# Refining an antibody against a YgiT-type zinc finger protein

The target is the YgiT-type zinc finger protein of *Caldalkalibacillus thermarum*: MFELKANLFFGGSTAELIRQAVQAYKDRVKEEDCPHCGRKMKIDFFEEVIYTNVGDQRVEILVTNIPKHVCHPCERMVENLKLMVAIEEEVDRVIRACLKNREPFPKQIDFLDLIGMGKADLVPTQ

The starting antibody Fv has heavy (HC) and light (LC) chains, each numbered sequentially: VH: QVQLVQSGAEVKKPGASVKVSCETSGYTFTNFGISWVRQAPGHGLEWMGWINPNTGSTNYAQKLQGRVTMTTDTSTSTAYMELRSLRSDDTAVYYCARTLGQRGHIRYWGQGTLVTVSS VL: DIQMTQSPSSVSASVGDRVTITCRASQGVLDKLAWFQHKPGKAPKLLIYAADSLESGVPSRFSGSGSGTDFTLTISSLQPEDFATYYCQQSLSSTQTFGQGTRLEIK

Folding the sequences together gives this model.
Amino acid sequence: MFELKANLFFGGSTAELIRQAVQAYKDRVKEEDCPHCGRKMKIDFFEEVIYTNVGDQRVEILVTNIPKHVCHPCERMVENLKLMVAIEEEVDRVIRACLKNREPFPKQIDFLDLIGMGKADLVPTQ
Amino acid sequence: QVQLVQSGAEVKKPGASVKVSCETSGYTFTNFGISWVRQAPGHGLEWMGWINPNTGSTNYAQKLQGRVTMTTDTSTSTAYMELRSLRSDDTAVYYCARTLGQRGHIRYWGQGTLVTVSS
Amino acid sequence: DIQMTQSPSSVSASVGDRVTITCRASQGVLDKLAWFQHKPGKAPKLLIYAADSLESGVPSRFSGSGSGTDFTLTISSLQPEDFATYYCQQSLSSTQTFGQGTRLEIK
């Protein structure tokens, strides 16, 4: 299947097939119940500062619109640590591309832009 | 069976450098980050920084920026912390610890490495 | 940086006592608060994560509570092995910070 589609649609490029398939994938964040009170959690969007170093220079990138489950009455947030690691690695990749191209680092990155979606695509129907 | 085993105690003079090693076992090294935490005599725990072994990306405590370098060697599953331009107030026990990302829970710690900085 | 302030700095108590240690964050950290026990010559030990979740293998006499800025560690019936220094730690920020510690002495 993979190579047949790559040859039919992308001139044999499996990398382009994967890129197009990933860009086409869209889904909603699943509803979750608060583990403490049992109420349905809301999706809030958070900002995170990602720090890294380029030589001796500390680089700070603000990543916006990261969706997280929150129980407001309990003041609890469900942390997706593996997603946060993936975001950090993507920011590092962006920084390395800027260095290679001799471009300034972005001060801010919108997570929704990284995944090609809008907030309405992610938020579960209540 | 997750283990973090650190290098032995060191005595250094002011102005020197120290490099502490942290050899890991019992897990896939590149799947988790390594944090470094120190405790000076009579003081509390101080977070020093963190490294992602998969990318080499680091984040350091601001007060240590420019003096600290954290590295890894994936072929030996070992993390390193180098502190340069040592001062007497850098005398401390230095710990490595495994974390998932910069904000994961710190469940697994090395045994600690005493670094003494004296003239 | 988010600053963590513990109270009291030290406490002296007898075996069987109920001990309460508090931790205040300079800004809200939701439930991203952990408690550690540290004994001389040993590595710190995780007791509580996510404000009130007991780490595996930790005795049930330890409990945590709170959210936002105000957090509490409680030892319901103090045992001789609980002599140690206790630290809170916030992990909402990637620049993690510890409280200054509370030394628990057994009378």

All structures here are computed models, and all binding outcomes are predictions drawn from them.

## Round 1: HC N59K + LC D52Y

HC N59 rests against target Y51, and LC D52 forms a salt bridge with target R76. What happens when they become lysine and tyrosine?

The modelled interface deteriorates sharply, and the starting design stays. No reliable pose emerges to show which change is responsible.

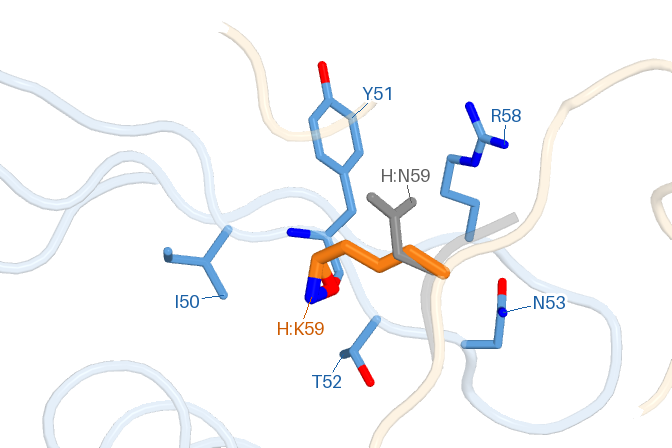
HC N59K near target Y51 and R58, with the old side chain gray, the new one orange and target residues blue. Each close-up shows one of several predicted models, with close polar atoms joined by dashes; the text follows the consensus of the predictions, so the two can differ.

## Round 2: HC S57N + LC A50D

HC S57 only grazes target T52 and D92, while the LC A50 backbone hydrogen-bonds to target R76. How do asparagine and aspartate compare?

The pair is expected to enhance affinity and is carried forward. HC N57 hydrogen-bonds to target T52, E88 and D92, and HC N52 gains a bond to E88. LC D50 hardly reaches target R76, but LC L30 and D31 gain contacts with target E75. The longer amide, both a hydrogen-bond donor and acceptor, plausibly suits its polar surroundings, though neither change is tested alone.

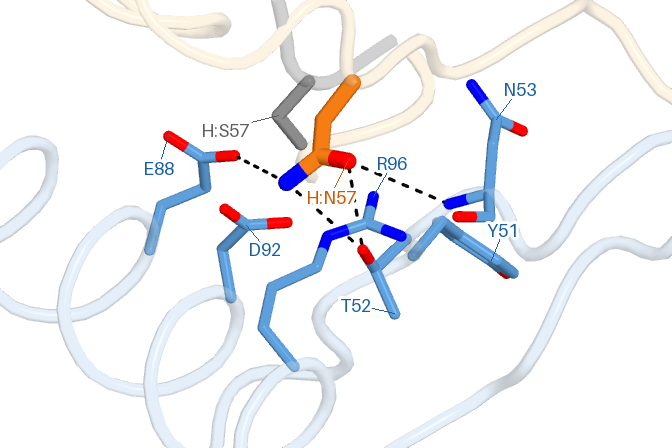
HC S57N beside target T52, E88 and D92.

## Round 3: HC N57T + LC L30G

HC N57 bonds to target T52, E88 and D92, and LC L30 lies against target F46, E75 and M77. What follows from threonine and glycine?

Predicted affinity falls steeply, no dependable pose remains, and both changes are dropped. Threonine may lack the amide's reach, while glycine removes a hydrophobic side chain.

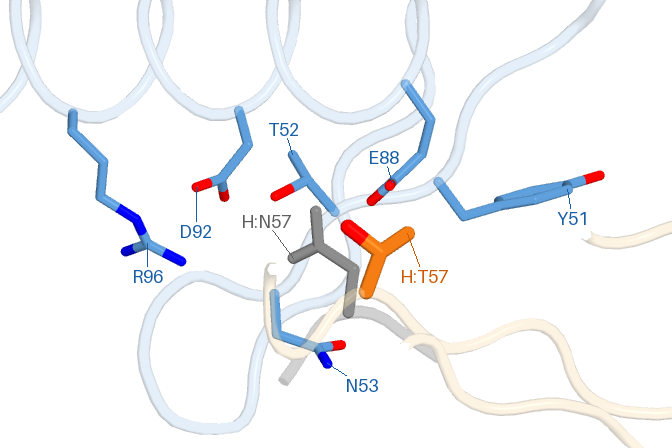
HC N57T laid onto the earlier pose, near target T52, E88 and D92.

## Round 4: HC N57R + LC L30K

Suppose both positions turn positive, with HC N57 facing target E88 and D92, and LC L30 touching target F46, E75 and M77. What results?

The modelled interface deteriorates badly, with no convincing pose, so neither change stays. Nearby acids may not compensate for fitting long, charged side chains into these sites.

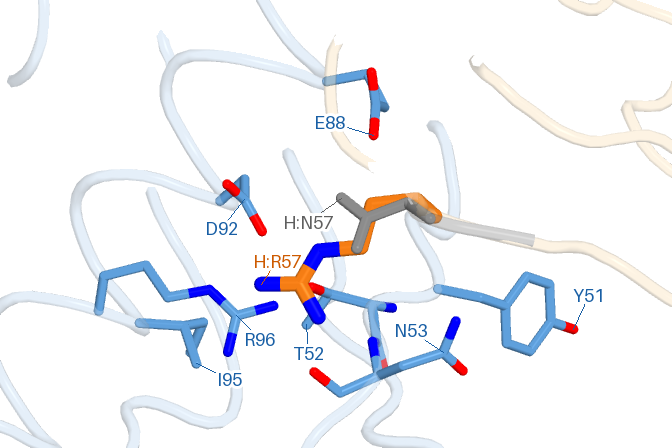
HC N57R laid onto the earlier pose, near target E88, D92 and R96.

## Round 5: LC D52Q

LC D52 pairs with target R76. What does a neutral amide do here?

Expected affinity is about the same, and aspartate stays. Glutamine leans against target R76 without the salt bridge, suggesting that this charge is dispensable.

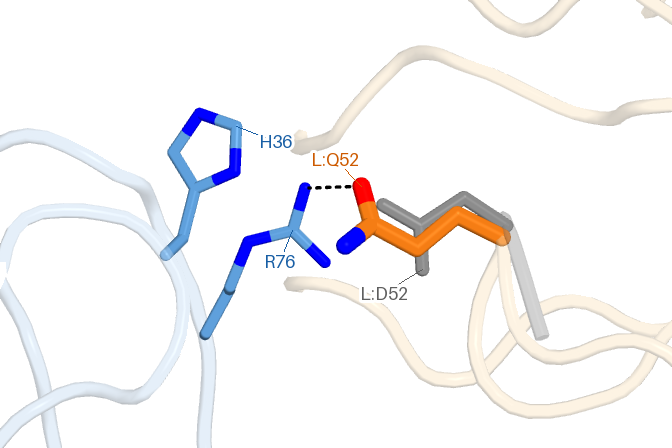
LC D52Q beside target H36 and R76.

## Round 6: HC N52H + LC L30D

HC N52 hydrogen-bonds to target E88 and E89, and LC L30 contacts target F46, E75 and M77. How do histidine and aspartate fare?

They are expected to reduce affinity greatly and are discarded. The antibody sits differently, with neither new residue in steady contact. Disrupted hydrogen bonds, or a charge facing a hydrophobic patch, could be responsible.

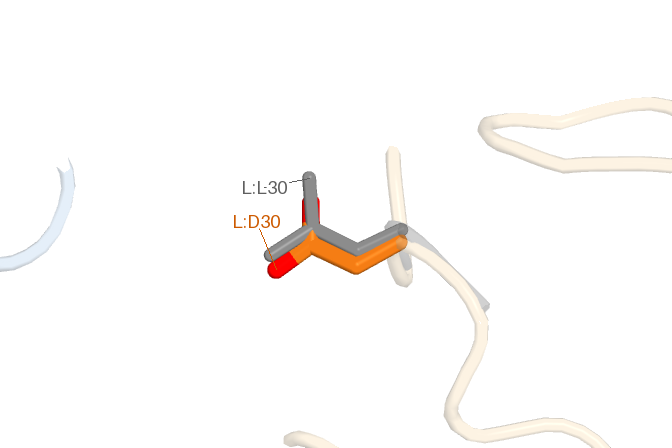
LC L30D, with the old binder laid onto the new pose and no target residue close enough to draw.

## Round 7: HC G101L + LC D52E

HC G101 brushes target V85, and LC D52 bridges to target R76. What does extra length at both positions bring?

The modelled interface is about as good as before, so the best design so far stands. HC L101 meets target M84 and V85, while LC E52 keeps the bridge and bonds to target H36. Such gains may be offset by HC N52 and T55 losing contacts with target E89.

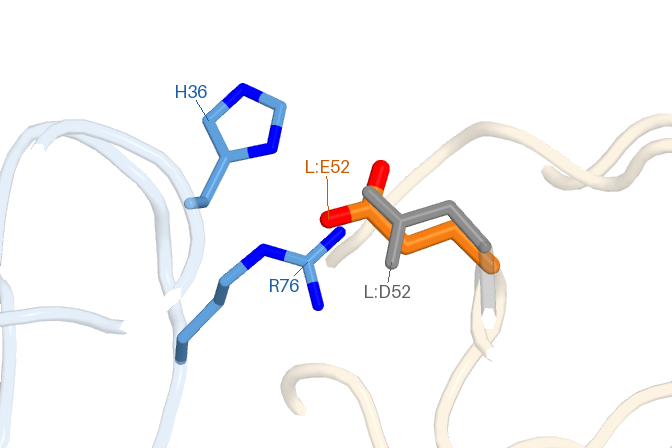
LC D52E with target H36 and R76.

## Round 8: HC L100W

HC L100 sits against L81 in a target helix. What is the effect of tryptophan?

It is expected to reduce affinity, and leucine stays. Tryptophan touches target L81 and K82, but LC D31 and S67 lose hydrogen bonds to the target backbone at E75 and C74. The bulky ring may nudge the light chain out of place.

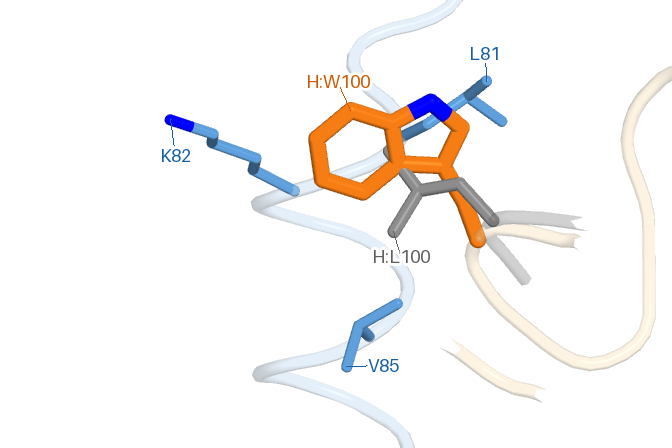
HC L100W near target L81, K82 and V85.

## Round 9: LC L30I + LC K32Q

LC L30 touches target F46, E75 and M77, while LC K32 lies along M77 and bonds to its backbone. What do isoleucine and glutamine do?

Predicted affinity holds roughly level, and the pair is not kept. The pose differs, however: LC I30 meets target V123, P124 and T125, and LC Q32 skims target K42 and H72. The tie therefore says little about their fit at the original site.

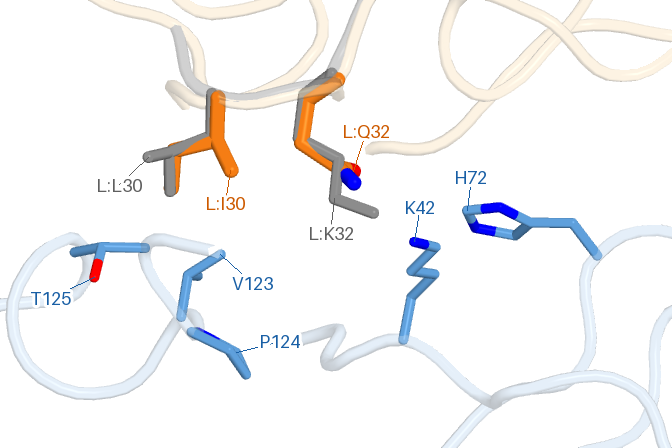
LC L30I + LC K32Q near target K42, H72 and P124, with the old binder laid onto the new pose.

## Round 10: HC N57S + HC R103Y

HC N57 bonds to target T52, E88 and D92, and HC R103 forms salt bridges with target E48 and E79. What if they become serine and tyrosine?

The modelled interface deteriorates, and both are dropped. In a different pose, HC S57 bonds to target E47, and HC Y103 to target N65 and the F45 backbone. Losing both amide and positive charge probably loosens the hold on the original acidic site.

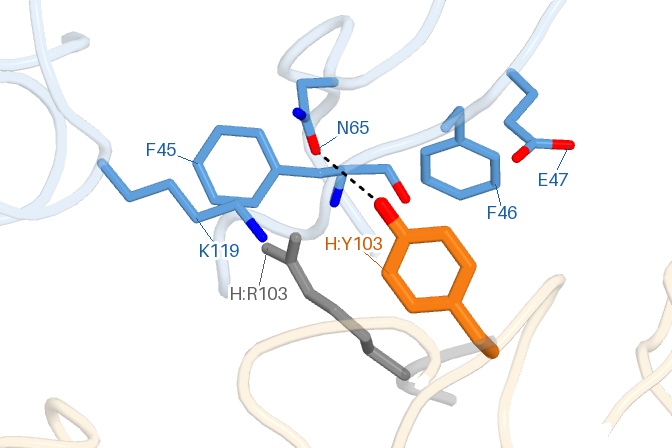
HC R103Y near target F45 and N65, with the old binder laid onto the new pose.

## Round 11: HC G104W + LC L92F

HC G104 and LC L92 make glancing contact with target L81 and M77, respectively. How do aromatic rings perform here?

A large loss of affinity is predicted, and the pair is rejected. No trustworthy pose emerges; perhaps these light contacts leave too little room for rings.

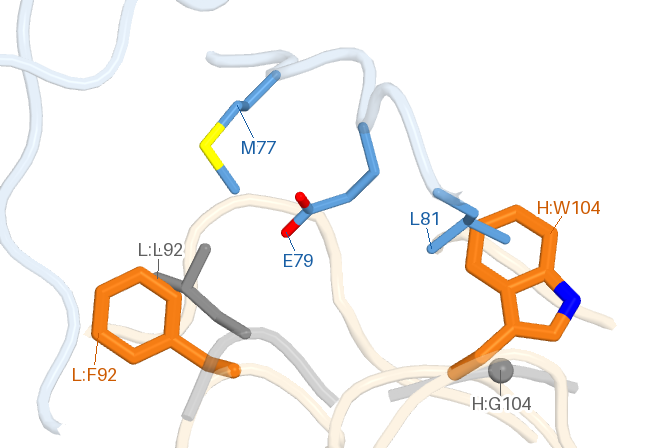
HC G104W + LC L92F near target M77, E79 and L81.

## Round 12: LC D31T + LC S94L

LC D31 bridges to target R76 and bonds to the target backbone at E75 and M77. LC S94 grazes target E48, V49 and Y51. What comes of threonine and leucine?

The modelled interface deteriorates severely, and neither is retained. Without a reliable pose, the cause remains unclear.

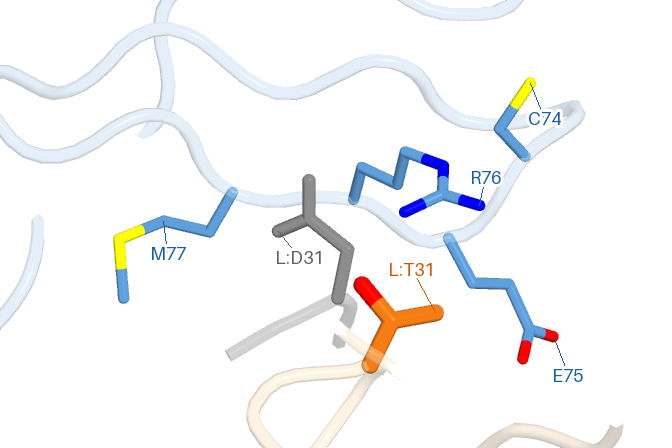
LC D31T beside target E75, R76 and M77.

## Round 13: HC N57R + HC G101Q

HC N57 engages target T52, E88 and D92, while HC G101 scarcely meets target V85. How does arginine fare alongside glutamine?

This pair is expected to reduce affinity sharply and is set aside. The pose shifts: HC R57 bridges to target E47, HC Q101 brushes target M77, and hydrogen bonds to target E89 and N53 disappear. Arginine may be too long for the asparagine's site.

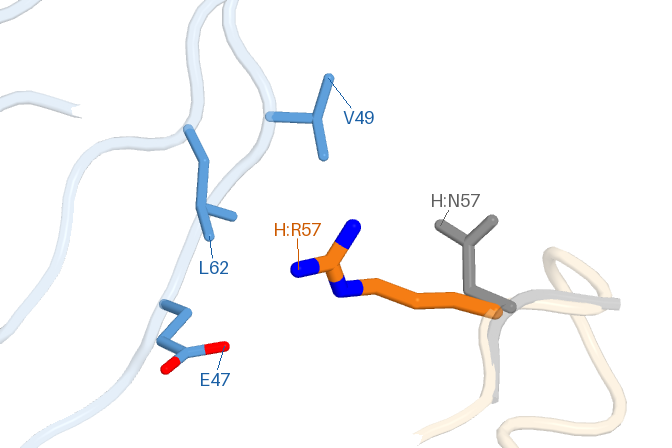
HC N57R near target E47 and L62, with the old binder laid onto the new pose.

## Round 14: LC D31G

LC D31 contacts the target strand from E75 to M77, including a salt bridge to R76. What happens without its side chain?

The modelled interface improves, giving a new best design so far. LC G31 itself makes little contact, but LC L30 gains a backbone-to-backbone bond with target M77, and LC D52 bonds to target H36. LC K32 and S67 lose hydrogen bonds. Glycine's flexibility may let the loop settle more comfortably against the strand.

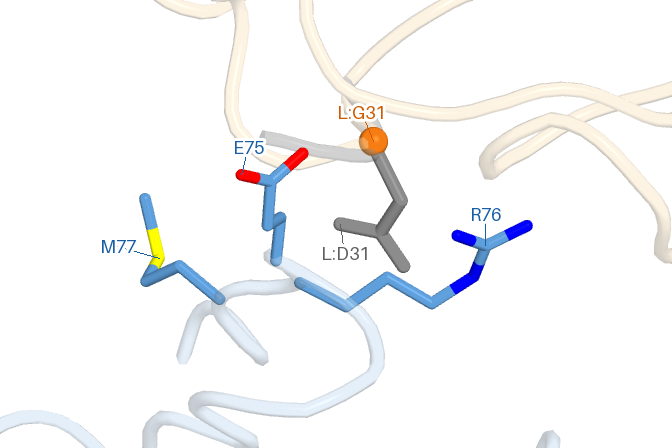
LC D31G beside target E75, R76 and M77.

## Round 15: HC T58R + LC L30I

HC T58 hydrogen-bonds to target N53, and LC L30 nestles against target F46 and M77. Where do arginine and isoleucine lead?

Expected affinity drops heavily, with no credible pose, and both are discarded. Arginine may disrupt the polar contact, or isoleucine's branching may hinder backbone pairing.

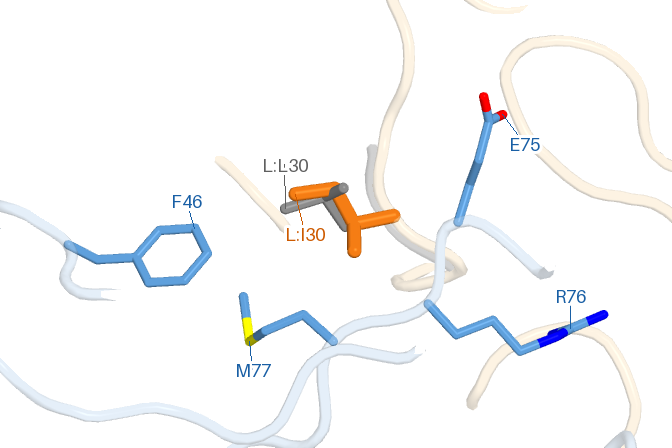
LC L30I near target F46 and M77.

## Round 16: HC T55Q + LC A51V

HC T55 rests on target E89 and D92, and LC A51 just reaches target R76. What do glutamine and valine contribute?

Together they are expected to enhance affinity, and both are kept. HC Q55 hydrogen-bonds to target D92, R93 and the E89 backbone, while LC V51 presses against target R76. Contacts with target N53 grow, although HC N57 loses its bonds to target T52 and D92. Greater reach may help at either position.

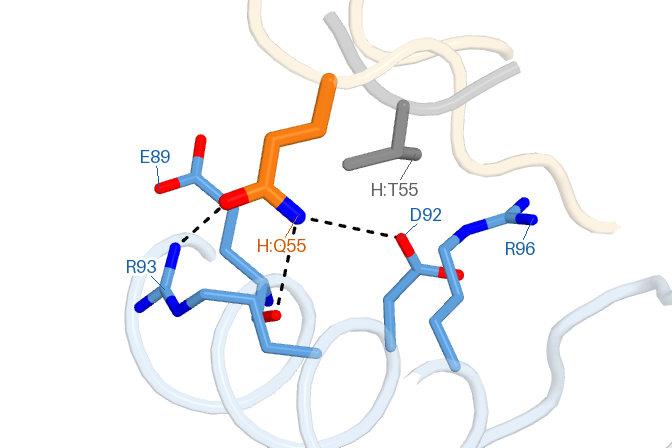
HC T55Q beside target E89, D92 and R93.

## HC T55Q + HC S57N + LC D31G + LC A50D + LC A51V

The overall best design, predicted to bind far better than the start, combines rounds 2, 14 and 16: VH: QVQLVQSGAEVKKPGASVKVSCETSGYTFTNFGISWVRQAPGHGLEWMGWINPNQGNTNYAQKLQGRVTMTTDTSTSTAYMELRSLRSDDTAVYYCARTLGQRGHIRYWGQGTLVTVSS VL: DIQMTQSPSSVSASVGDRVTITCRASQGVLGKLAWFQHKPGKAPKLLIYDVDSLESGVPSRFSGSGSGTDFTLTISSLQPEDFATYYCQQSLSSTQTFGQGTRLEIK

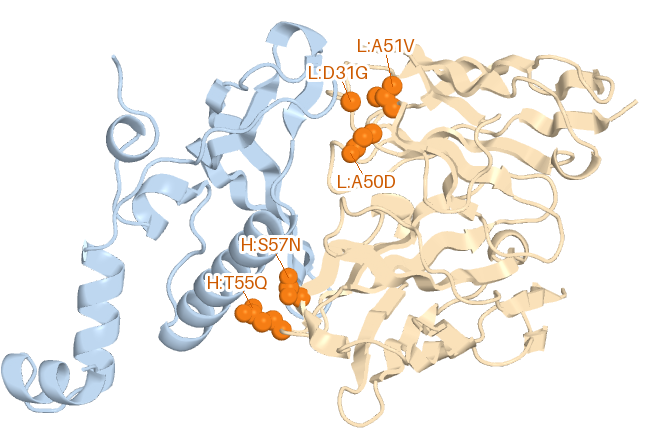
The final complex, with the target pale blue, the binder pale orange and changed side chains as orange spheres.

The predictions favor neutral polar side chains along the target's E89–R93 helical stretch, with amides at HC 52, 54, 55 and 57, and HC T58 nearby at target N53. Positive HC R103 complements target E48 and E79. Leucines suit the hydrophobic patches, HC 100 at target L81 and LC 30 at target F46 and M77. Around target R76, the favored design has flexible LC G31 and compact LC V51, while LC 52 accepts aspartate, glutamate or glutamine.

The models argue against tryptophan at HC 100. With less certainty, because the changes come in pairs, they also disfavor arginine or threonine at HC 57, glycine or a charge at LC 30, tyrosine at HC 103, and aromatic rings at HC 104 and LC 92 together.